# Mutating a nanobody against an AIG2-like protein

The target is an Actinomycetes protein containing a gamma-glutamylcyclotransferase AIG2-like domain, and the sequence here may cover only that domain. Its binding site combines helical surfaces bearing acidic and nonpolar side chains with a loop and strand rich in proline and histidine.

Target sequence: MPLLFSYGTLQDPAVQRANFGRELDGRRDRLPGYAAELLEVADPDVPPSHHPVVRHTGDDADGVDGTVFDVTEDELAVADRYEIDDHHRILVSLGSGVRAWVYVAA

Starting nanobody: EVQLQASGGGLVQAGGSLRLSCAASGRTSSDYSMAWFRQAPGKEREFVTAIYPRIGAMSYTDSVKGRFTISRDNAKNTVYLEMNSLKPEDTAVYYCATGNIGLSGNVRNEAYLDYWGQGTQVTVSS

Structure prediction before any mutation:
């Protein structure tokens, strides 16, 4: 079964049930070489808001904590639709040594 | 600017029910999560429930599951919290909040919710 790592909303069981019709089995892991930031995004029509982002830094000391899940290929296709406008999927080695898919900003 | 007005609080006996409303006005967005938090006297503000944009997933803190229901009426730009089987420990000021948590955020973390209402008091007597 493919592995999917999430540092975001797919970790919420409510989001999992809405997307996949089930709660996923997960375990903690870490995405190396990325850092989490909270960026202020200004829109001239609304007051400034803050958006969490995860950036590739390339620094081995950096990492983002998250959860790795066992998923089906069909569930990956659902996740692609959930993430597609803002993210793309890459295959990476996690801190534990397993290879998993992760959605990162496009 | 988004402005949130929470209402519907009051005094109720244990086992009773209340319905809270949170009306949004100003520049709203369908991409924003809507959440309820509460703060009891002398305690930190805590997450109660939220509804995610688009997919409409609803997340609840464990202590309210099965008793509280969040819902959204997009035509009225209003979010509701139906509270049933109320307990004295539910006594708190209830705040509605909204923000764009994106796909990387955490609706349970106040730092991701940029706009907050003034709150409405709920008091549950034993």
């Amino acid at each position: 079964m493919p592995l999917l790592f999430s540092y975001g909303t797919l970790q919420d069981p409510a989001v999992q049930r809405a997307n996949f019709g089930r709660e996923l089995d997960g375990r903690r892991d870490r995405l190396p070489g990325y850092a989490a930031e909270l960026l202020e995004v200004a829109d001239p029509d609304v007051p400034p808001s803050h958006h969490p982002v995860v950036r590739h830094t390339g620094d081995d000391a950096d990492g983002v904590d998250g959860t790795v899940f066992d998923v089906t290929e069909d569930e990956l296709a659902v996740a692609d639709r959930y993430e597609i406008d803002d993210h793309h999927r890459i295959l990476v080695s996690l801190g534990s040594g397993v290879r998993a898919w992760v959605y990162v900003a496009a | 600017e988004v402005q949130l007005q929470a209402s519907g609080g009051g005094l109720v006996q244990a086992g009773g029910s209340l319905r809270l409303s949170c009306a949004a006005s100003g520049r709203t967005s369908s991409d924003y999560s809507m959440a309820w938090f509460r703060q009891a006297p002398g305690k930190e503000r805590e997450f109660v429930t939220a509804i995610y944009p688009r997919i409409g997933a609803m997340s609840y803190t464990d202590s309210v599951k099965g008793r509280f229901t969040i819902s959204r009426d997009n035509a009225k730009n209003t979010v509701y919290l139906e509270m049933n089987s109320l307990k004295p420990e539910d006594t708190a000021v209830y705040y509605c909040a909204t923000g764009n948590i994106g796909l990387s955020g955490n609706v349970r973390n106040e730092a991701y919710l940029d706009y907050w209402g003034q709150g409405t008091q709920v008091t549950v007597s034993s």

All structures and changes in binding described here are computed predictions, not measurements. Each mutant is built on and compared with the baseline, the best design so far. Mutated residues belong to the nanobody's binding loops (CDR1 to CDR3), and the residues they touch belong to the target. Numbering is sequential along each chain, not an antibody scheme.

## Tyr52→Phe and Tyr115→Asp

Tyr52 in CDR2 rests against target Thr9, Asp12 and Val15 and hydrogen-bonds to Asp12, while Tyr115 in CDR3 lies on Pro47. What do phenylalanine and aspartate do here?

Result: Predicted binding is greatly reduced, and no reliable pose emerges. Losing the hydroxyl that bonds to Asp12, the ring against Pro47, or both may be responsible.

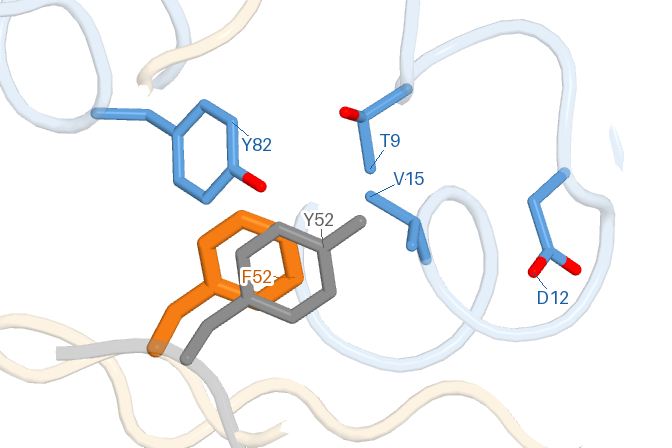
Tyr52→Phe near target Thr9, Asp12 and Val15, with the old side chain gray, the new one orange and target residues blue. Throughout, dashed lines are the polar contacts of just the one model drawn; the text goes by what most predictions agree on, which may be fewer bonds.

## Ile101→Trp and Gly105→Leu

Both CDR3 residues graze target Thr9 and Pro52, and Gly105 also brushes Gly8. How do larger side chains fare?

Result: The mutant is predicted to bind worse, and its placement is uncertain. The added bulk may crowd the loop or alter its shape.

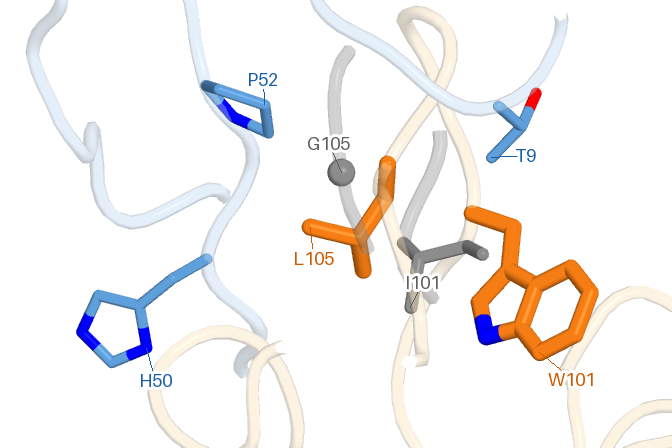
Ile101→Trp and Gly105→Leu beside target Thr9, His50 and Pro52.

## Ser104→His and Asp114→Leu

In CDR3, Ser104 touches target Tyr7, while Asp114 contacts Ser49 and hydrogen-bonds to the side chain and backbone of His50. What follows from replacing both?

Result: The pair is expected to reduce affinity, leaving no dependable pose. Leucine's side chain cannot hydrogen-bond to His50, which is one plausible cause.

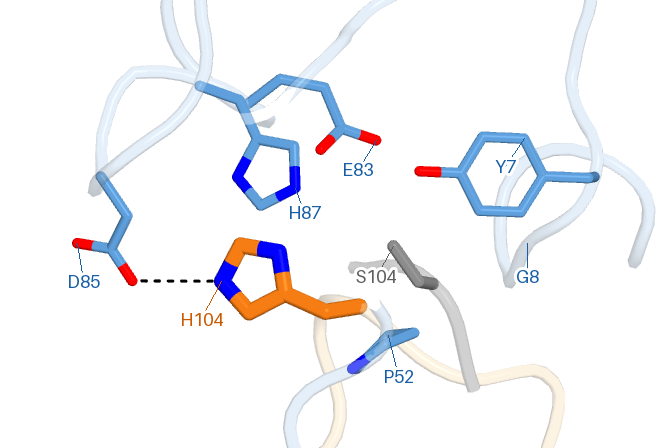
Ser104→His among target Tyr7, Pro52, Glu83 and His87.

## Met58→Thr and Asn100→Arg

Met58 in CDR2 skims target Ala14 and Arg17, and Asn100 in CDR3 just reaches His50 and His51. Do such light contacts matter?

Result: This mutant is predicted to bind more weakly. It has no trustworthy pose, and the faint original contacts do not explain the loss.

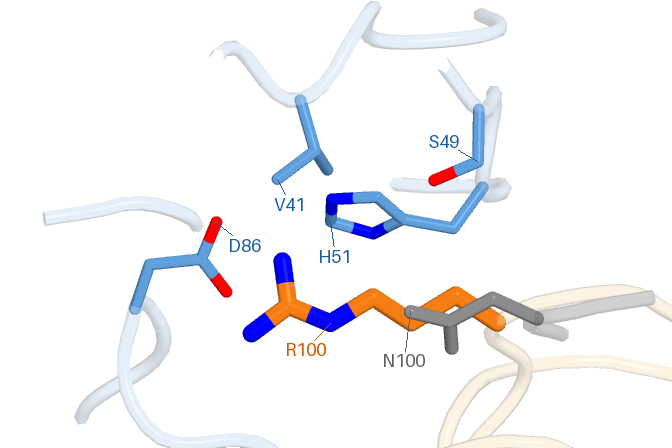
Asn100→Arg near target Val41, Ser49, His51 and Asp86.

## Tyr112→Gln and Asp114→Lys

Tyr112 in CDR3 covers target Leu38 and Pro52, and Asp114 bonds to His50. What happens when a ring becomes an amide and a charge is reversed?

Result: The mutations are predicted to be very harmful, and the complex cannot be modelled with confidence. They probably sacrifice both nonpolar packing and hydrogen-bond acceptors suited to His50.

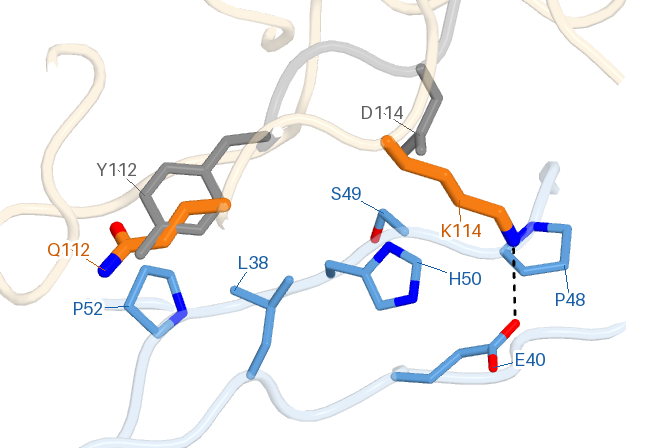
Tyr112→Gln and Asp114→Lys with target Leu38, Ser49, His50 and Pro52.

## Ala57→Val and Tyr115→Trp

Ala57 in CDR2 sits against target Ala14 and Val15, and Tyr115 against Pro47. What does enlarging both do?

Result: Predicted binding is reduced. Val57 keeps the same partners and Trp115 spreads across target Pro47, Pro48 and Ser49, so the contacts offer no clear explanation.

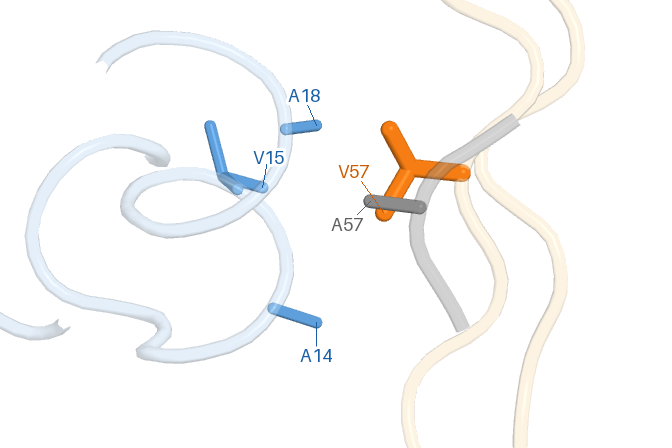
Ala57→Val beside target Ala14, Val15 and Ala18.

## Asn100→Tyr and Leu103→Tyr

Asn100 lightly touches target His50 and His51. Leu103, also in CDR3, nestles against Tyr82, Glu83 and His87 and shares a backbone hydrogen bond with Thr9. How does tyrosine fare at both positions?

Result: The mutant is predicted to bind better and becomes the baseline. Tyr100 contacts target Val41 and His51, and its backbone bonds to Ser49. Nanobody Tyr103 keeps the Thr9 bond and meets Tyr7, Leu10, Tyr82, Glu83 and the target's own Tyr103.

Elsewhere, nanobody Ser29, Ser104 and Asp114 gain contacts with Val46, Pro52 and Ser49 respectively, while Ile55 leaves target Tyr82. The rings may fill the site more fully, though neither can be credited alone.

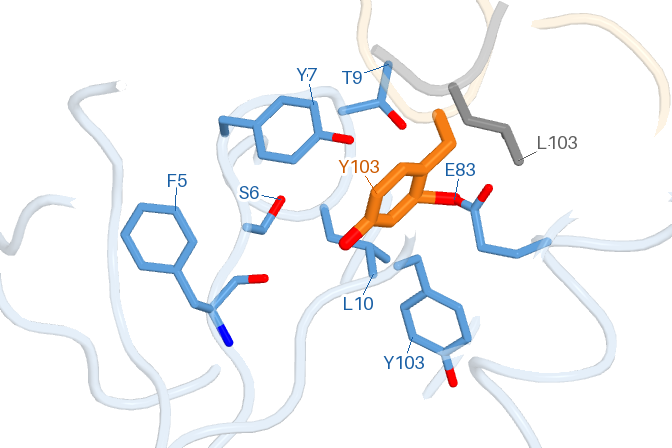
Leu103→Tyr among target Tyr7, Thr9, Leu10, Glu83 and Tyr103.

## Ser59→Pro and Tyr112→Arg

Ser59 in CDR2 hydrogen-bonds to target Asp12, and Tyr112 lies over Leu38 and Pro52. What do proline and arginine change?

Result: Predicted binding is sharply reduced, with no reliable pose. Proline lacks a donor for Asp12, and charged arginine probably suits the nonpolar patch poorly.

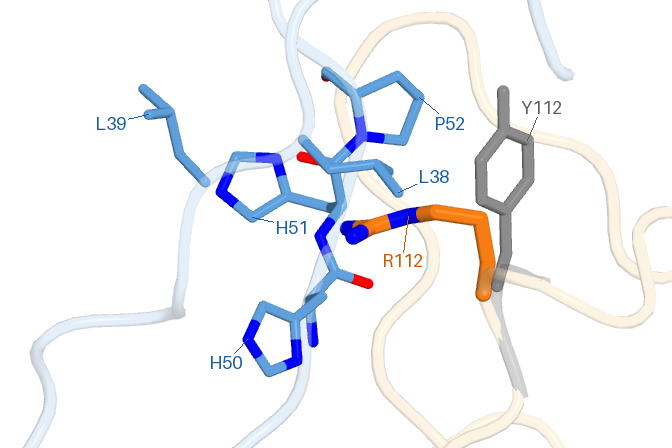
Tyr112→Arg, laid onto the baseline pose, near target Leu38, His50 and Pro52.

## Ala111→Glu and Leu113→Phe

Neither CDR3 residue touches the target consistently. Does changing them affect binding?

Result: The pair is expected to enhance affinity and is carried forward. Neither new residue makes lasting contact, and the nanobody loses its packing against target Tyr103 and the bond from Ser104 to target Pro52. The contacts do not explain the gain, although an effect on loop shape is possible.

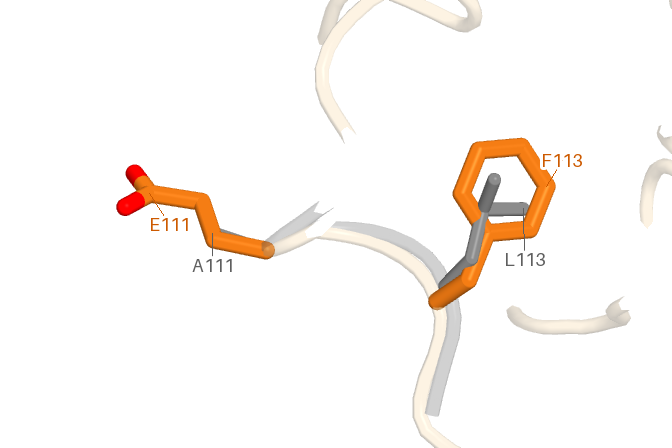
Ala111→Glu and Leu113→Phe, with no target residue close enough to draw.

## Tyr100→Arg and Tyr103→Leu

Tyr100 contacts target Val41, His51 and Ser49. Tyr103 now leans on Tyr82 and Glu83 and bonds to the backbones of Thr9 and Tyr82. What if both rings are replaced?

Result: The mutant is predicted to bind worse. Arg100 retains only His51, while Leu103 regains His87 but lacks the Tyr82 hydrogen bond. Nanobody Ser29 and Tyr32 also lose target Val46, suggesting a looser fit overall.

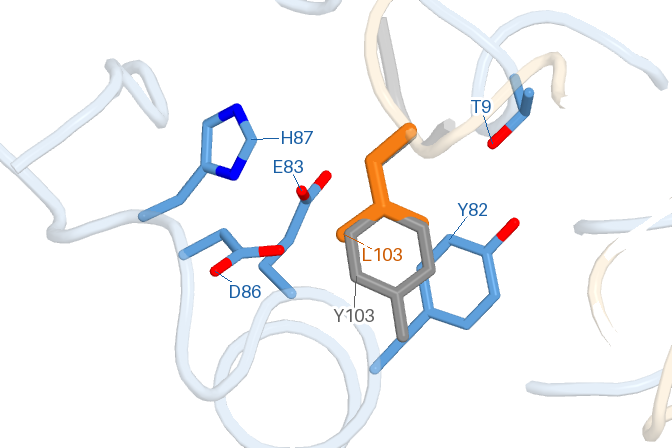
Tyr103→Leu with target Thr9, Tyr82, Glu83 and His87.

## Tyr32→Asp and Tyr52→His

Tyr32 in CDR1 lies along target Val46, Pro47 and Ser49, bonding to the Pro47 backbone. Tyr52 touches Thr9 and Val15 and bonds to Asp12. How do smaller polar residues compare?

Result: Predicted binding is improved, and both mutations join the baseline. His52 keeps Val15 and the Asp12 bond, whereas Asp32 has no stable contact and nanobody Arg27 loses Pro44, Val46 and Pro47. Nanobody Arg108 gains a salt bridge to Asp12, and Tyr100 reaches target Pro52. Better pairing around Asp12 may outweigh the CDR1 losses.

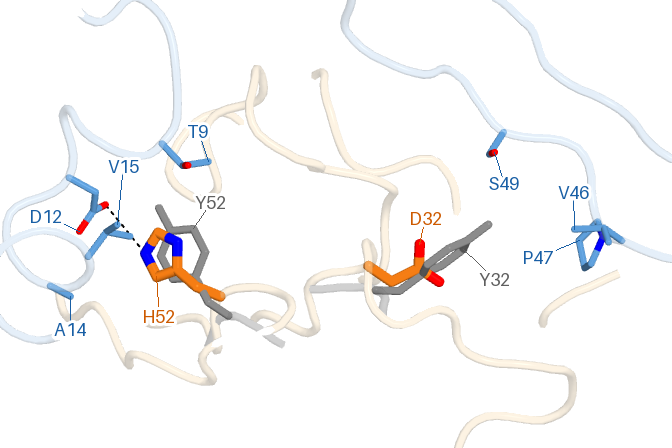
Tyr32→Asp and Tyr52→His with target Asp12, Val15, Val46 and Pro47.

## Arg54→Trp and Asp114→Tyr

Arg54 in CDR2 hydrogen-bonds to target Tyr82, as Asp114 does to His50. What is the effect of aromatic replacements?

Result: They are expected to reduce affinity severely, and the pose is uncertain. Bulky rings may be unable to reproduce the geometry of those bonds.

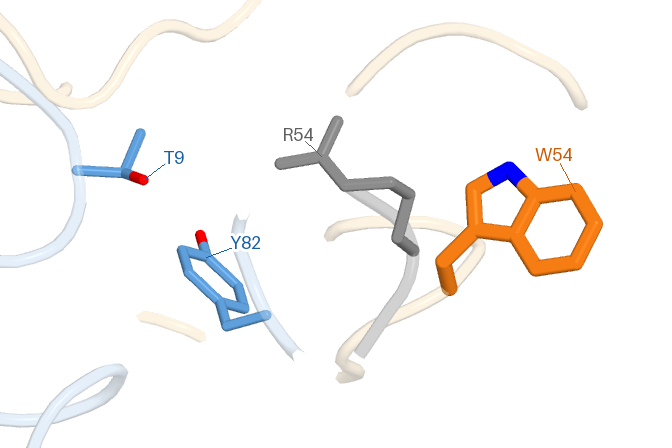
Arg54→Trp, laid onto the baseline pose, near target Thr9 and Tyr82.

## Tyr100→Lys and Ser104→Gln

Tyr100 rests on target His51 and Pro52, and Ser104 now touches Pro52 too. How do long, flexible side chains behave here?

Result: The mutant is predicted to bind far more weakly. Gln104 contacts Tyr7, Pro52 and Val53 and bonds to His87, but Lys100 only grazes Ser49, His50 and His51. Lost aromatic packing may cost more than glutamine's contacts supply.

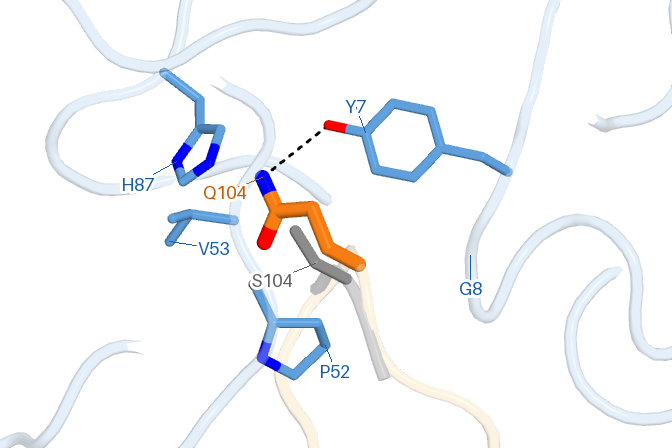
Ser104→Gln among target Tyr7, Pro52, Val53 and His87.

## Tyr103→Asn and Gly105→Val

Tyr103 bonds to target Thr9 and Tyr82 and presses against Tyr82 and Glu83, while Gly105 brushes Gly8, Thr9 and Pro52. What if one shrinks and the other grows?

Result: Predicted binding is much reduced. Asn103 keeps the hydrogen bonds and also bonds to Tyr82's side chain, but loses Glu83. Val105 forms a backbone bond with Thr9 and touches Pro52, which nanobody Tyr100 no longer reaches. Extra hydrogen bonds apparently cannot replace ring packing.

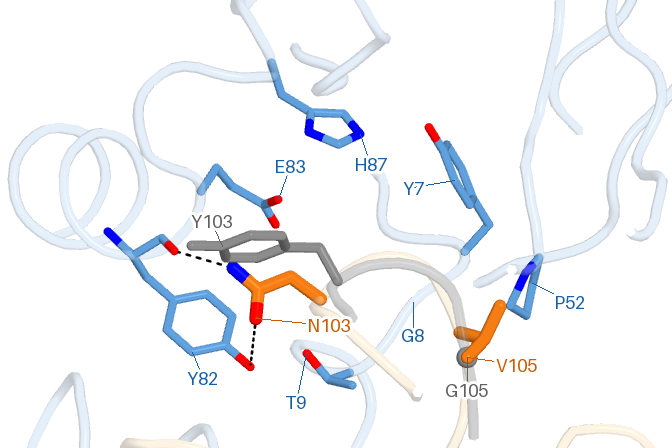
Tyr103→Asn and Gly105→Val with target Thr9, Pro52, Tyr82 and Glu83.

## Tyr100→Asn and Tyr103→Leu

Tyr100 covers target His51 and Pro52, and Tyr103 engages Thr9, Tyr82 and Glu83. How do the starting residues fare in the present baseline?

Result: Restoring them is predicted to be very harmful, and no dependable pose remains. This suggests that the interface still relies on one or both tyrosines.

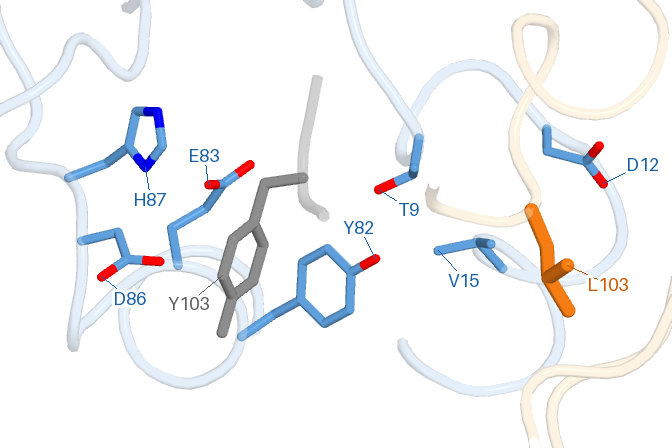
Tyr103→Leu, laid onto the baseline pose, near target Thr9, Tyr82 and Glu83.

## Tyr100→Asn and Gly102→Lys

Tyr100 lies against target His51 and Pro52, while nearby Gly102 scarcely meets Thr9. What do asparagine and lysine do together?

Result: The mutant is predicted to bind far worse and cannot be placed reliably. Losing the ring is a likely contributor, and lysine may strain the loop.

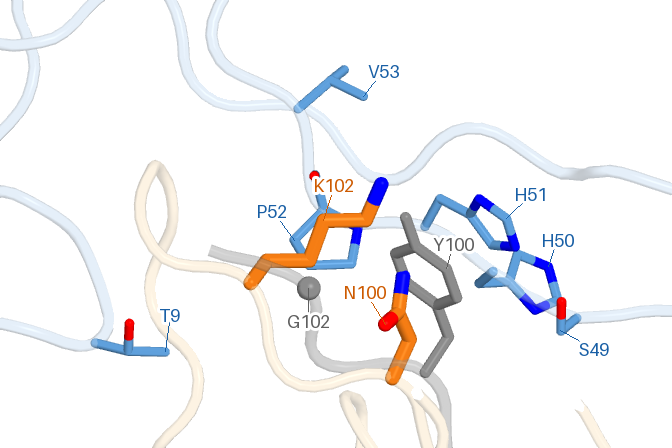
Tyr100→Asn and Gly102→Lys, laid onto the baseline pose, near target Thr9, His51 and Pro52.

## Asp114→His and Tyr115→Val

Asp114 touches target Ser49 and bonds to His50, while Tyr115 covers Pro47 and bonds to the Pro48 backbone. How do histidine and valine compare?

Result: They are expected to reduce affinity greatly, leaving the pose unresolved. Valine has neither ring nor hydroxyl, and histidine probably cannot copy aspartate's bonding.

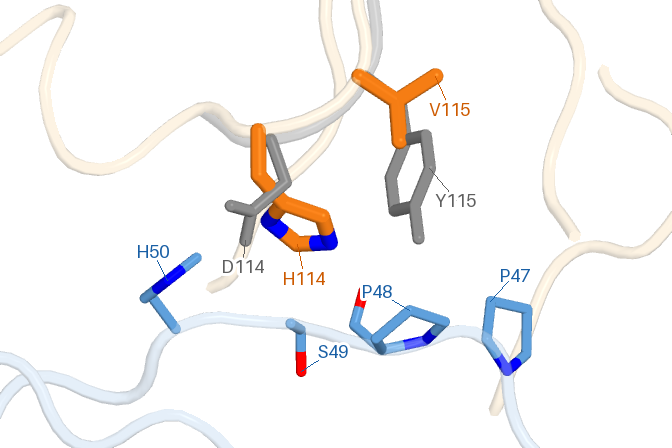
Asp114→His and Tyr115→Val, laid onto the baseline pose, beside target Pro47, Pro48, Ser49 and His50.

## What does this target want from a binder?

The best design carries Tyr32→Asp, Tyr52→His, Asn100→Tyr, Leu103→Tyr, Ala111→Glu and Leu113→Phe, and its interface is modelled with confidence. It is predicted to bind far more tightly than the starting nanobody.

Final sequence: EVQLQASGGGLVQAGGSLRLSCAASGRTSSDDSMAWFRQAPGKEREFVTAIHPRIGAMSYTDSVKGRFTISRDNAKNTVYLEMNSLKPEDTAVYYCATGYIGYSGNVRNEEYFDYWGQGTQVTVSS

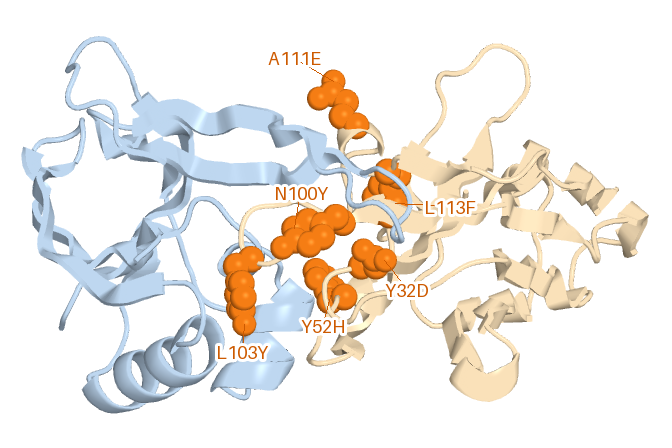
The final complex, with the target pale blue, the nanobody pale orange and side chains that differ from the start as orange spheres.

Because the mutations come in pairs, preferences at single positions are inferences. In CDR3, the predictions favor tyrosines: Tyr100 on target His51 and Pro52, Tyr103 on Tyr82 and Glu83 with its backbone bonded to Thr9, Tyr112 on Leu38 and Pro52, and Tyr115 on Pro47. They also favor a short hydrogen-bond acceptor, Asp114, facing target His50.

Target Asp12 appears best served by donors and positive charge, supplied by nanobody His52, Ser59 and Arg108. Nearby, nanobody Arg54 bonds to Tyr82, while Ile55 and Ala57 cover the target's nonpolar Val15 and Ala14.

The predictions argue against replacing Asp114 or those CDR3 tyrosines, removing donors to Asp12, or enlarging nanobody Ala57, Gly102, Ser104 and Gly105. They favor preserving this ring packing and polar pairing over simply adding contacts.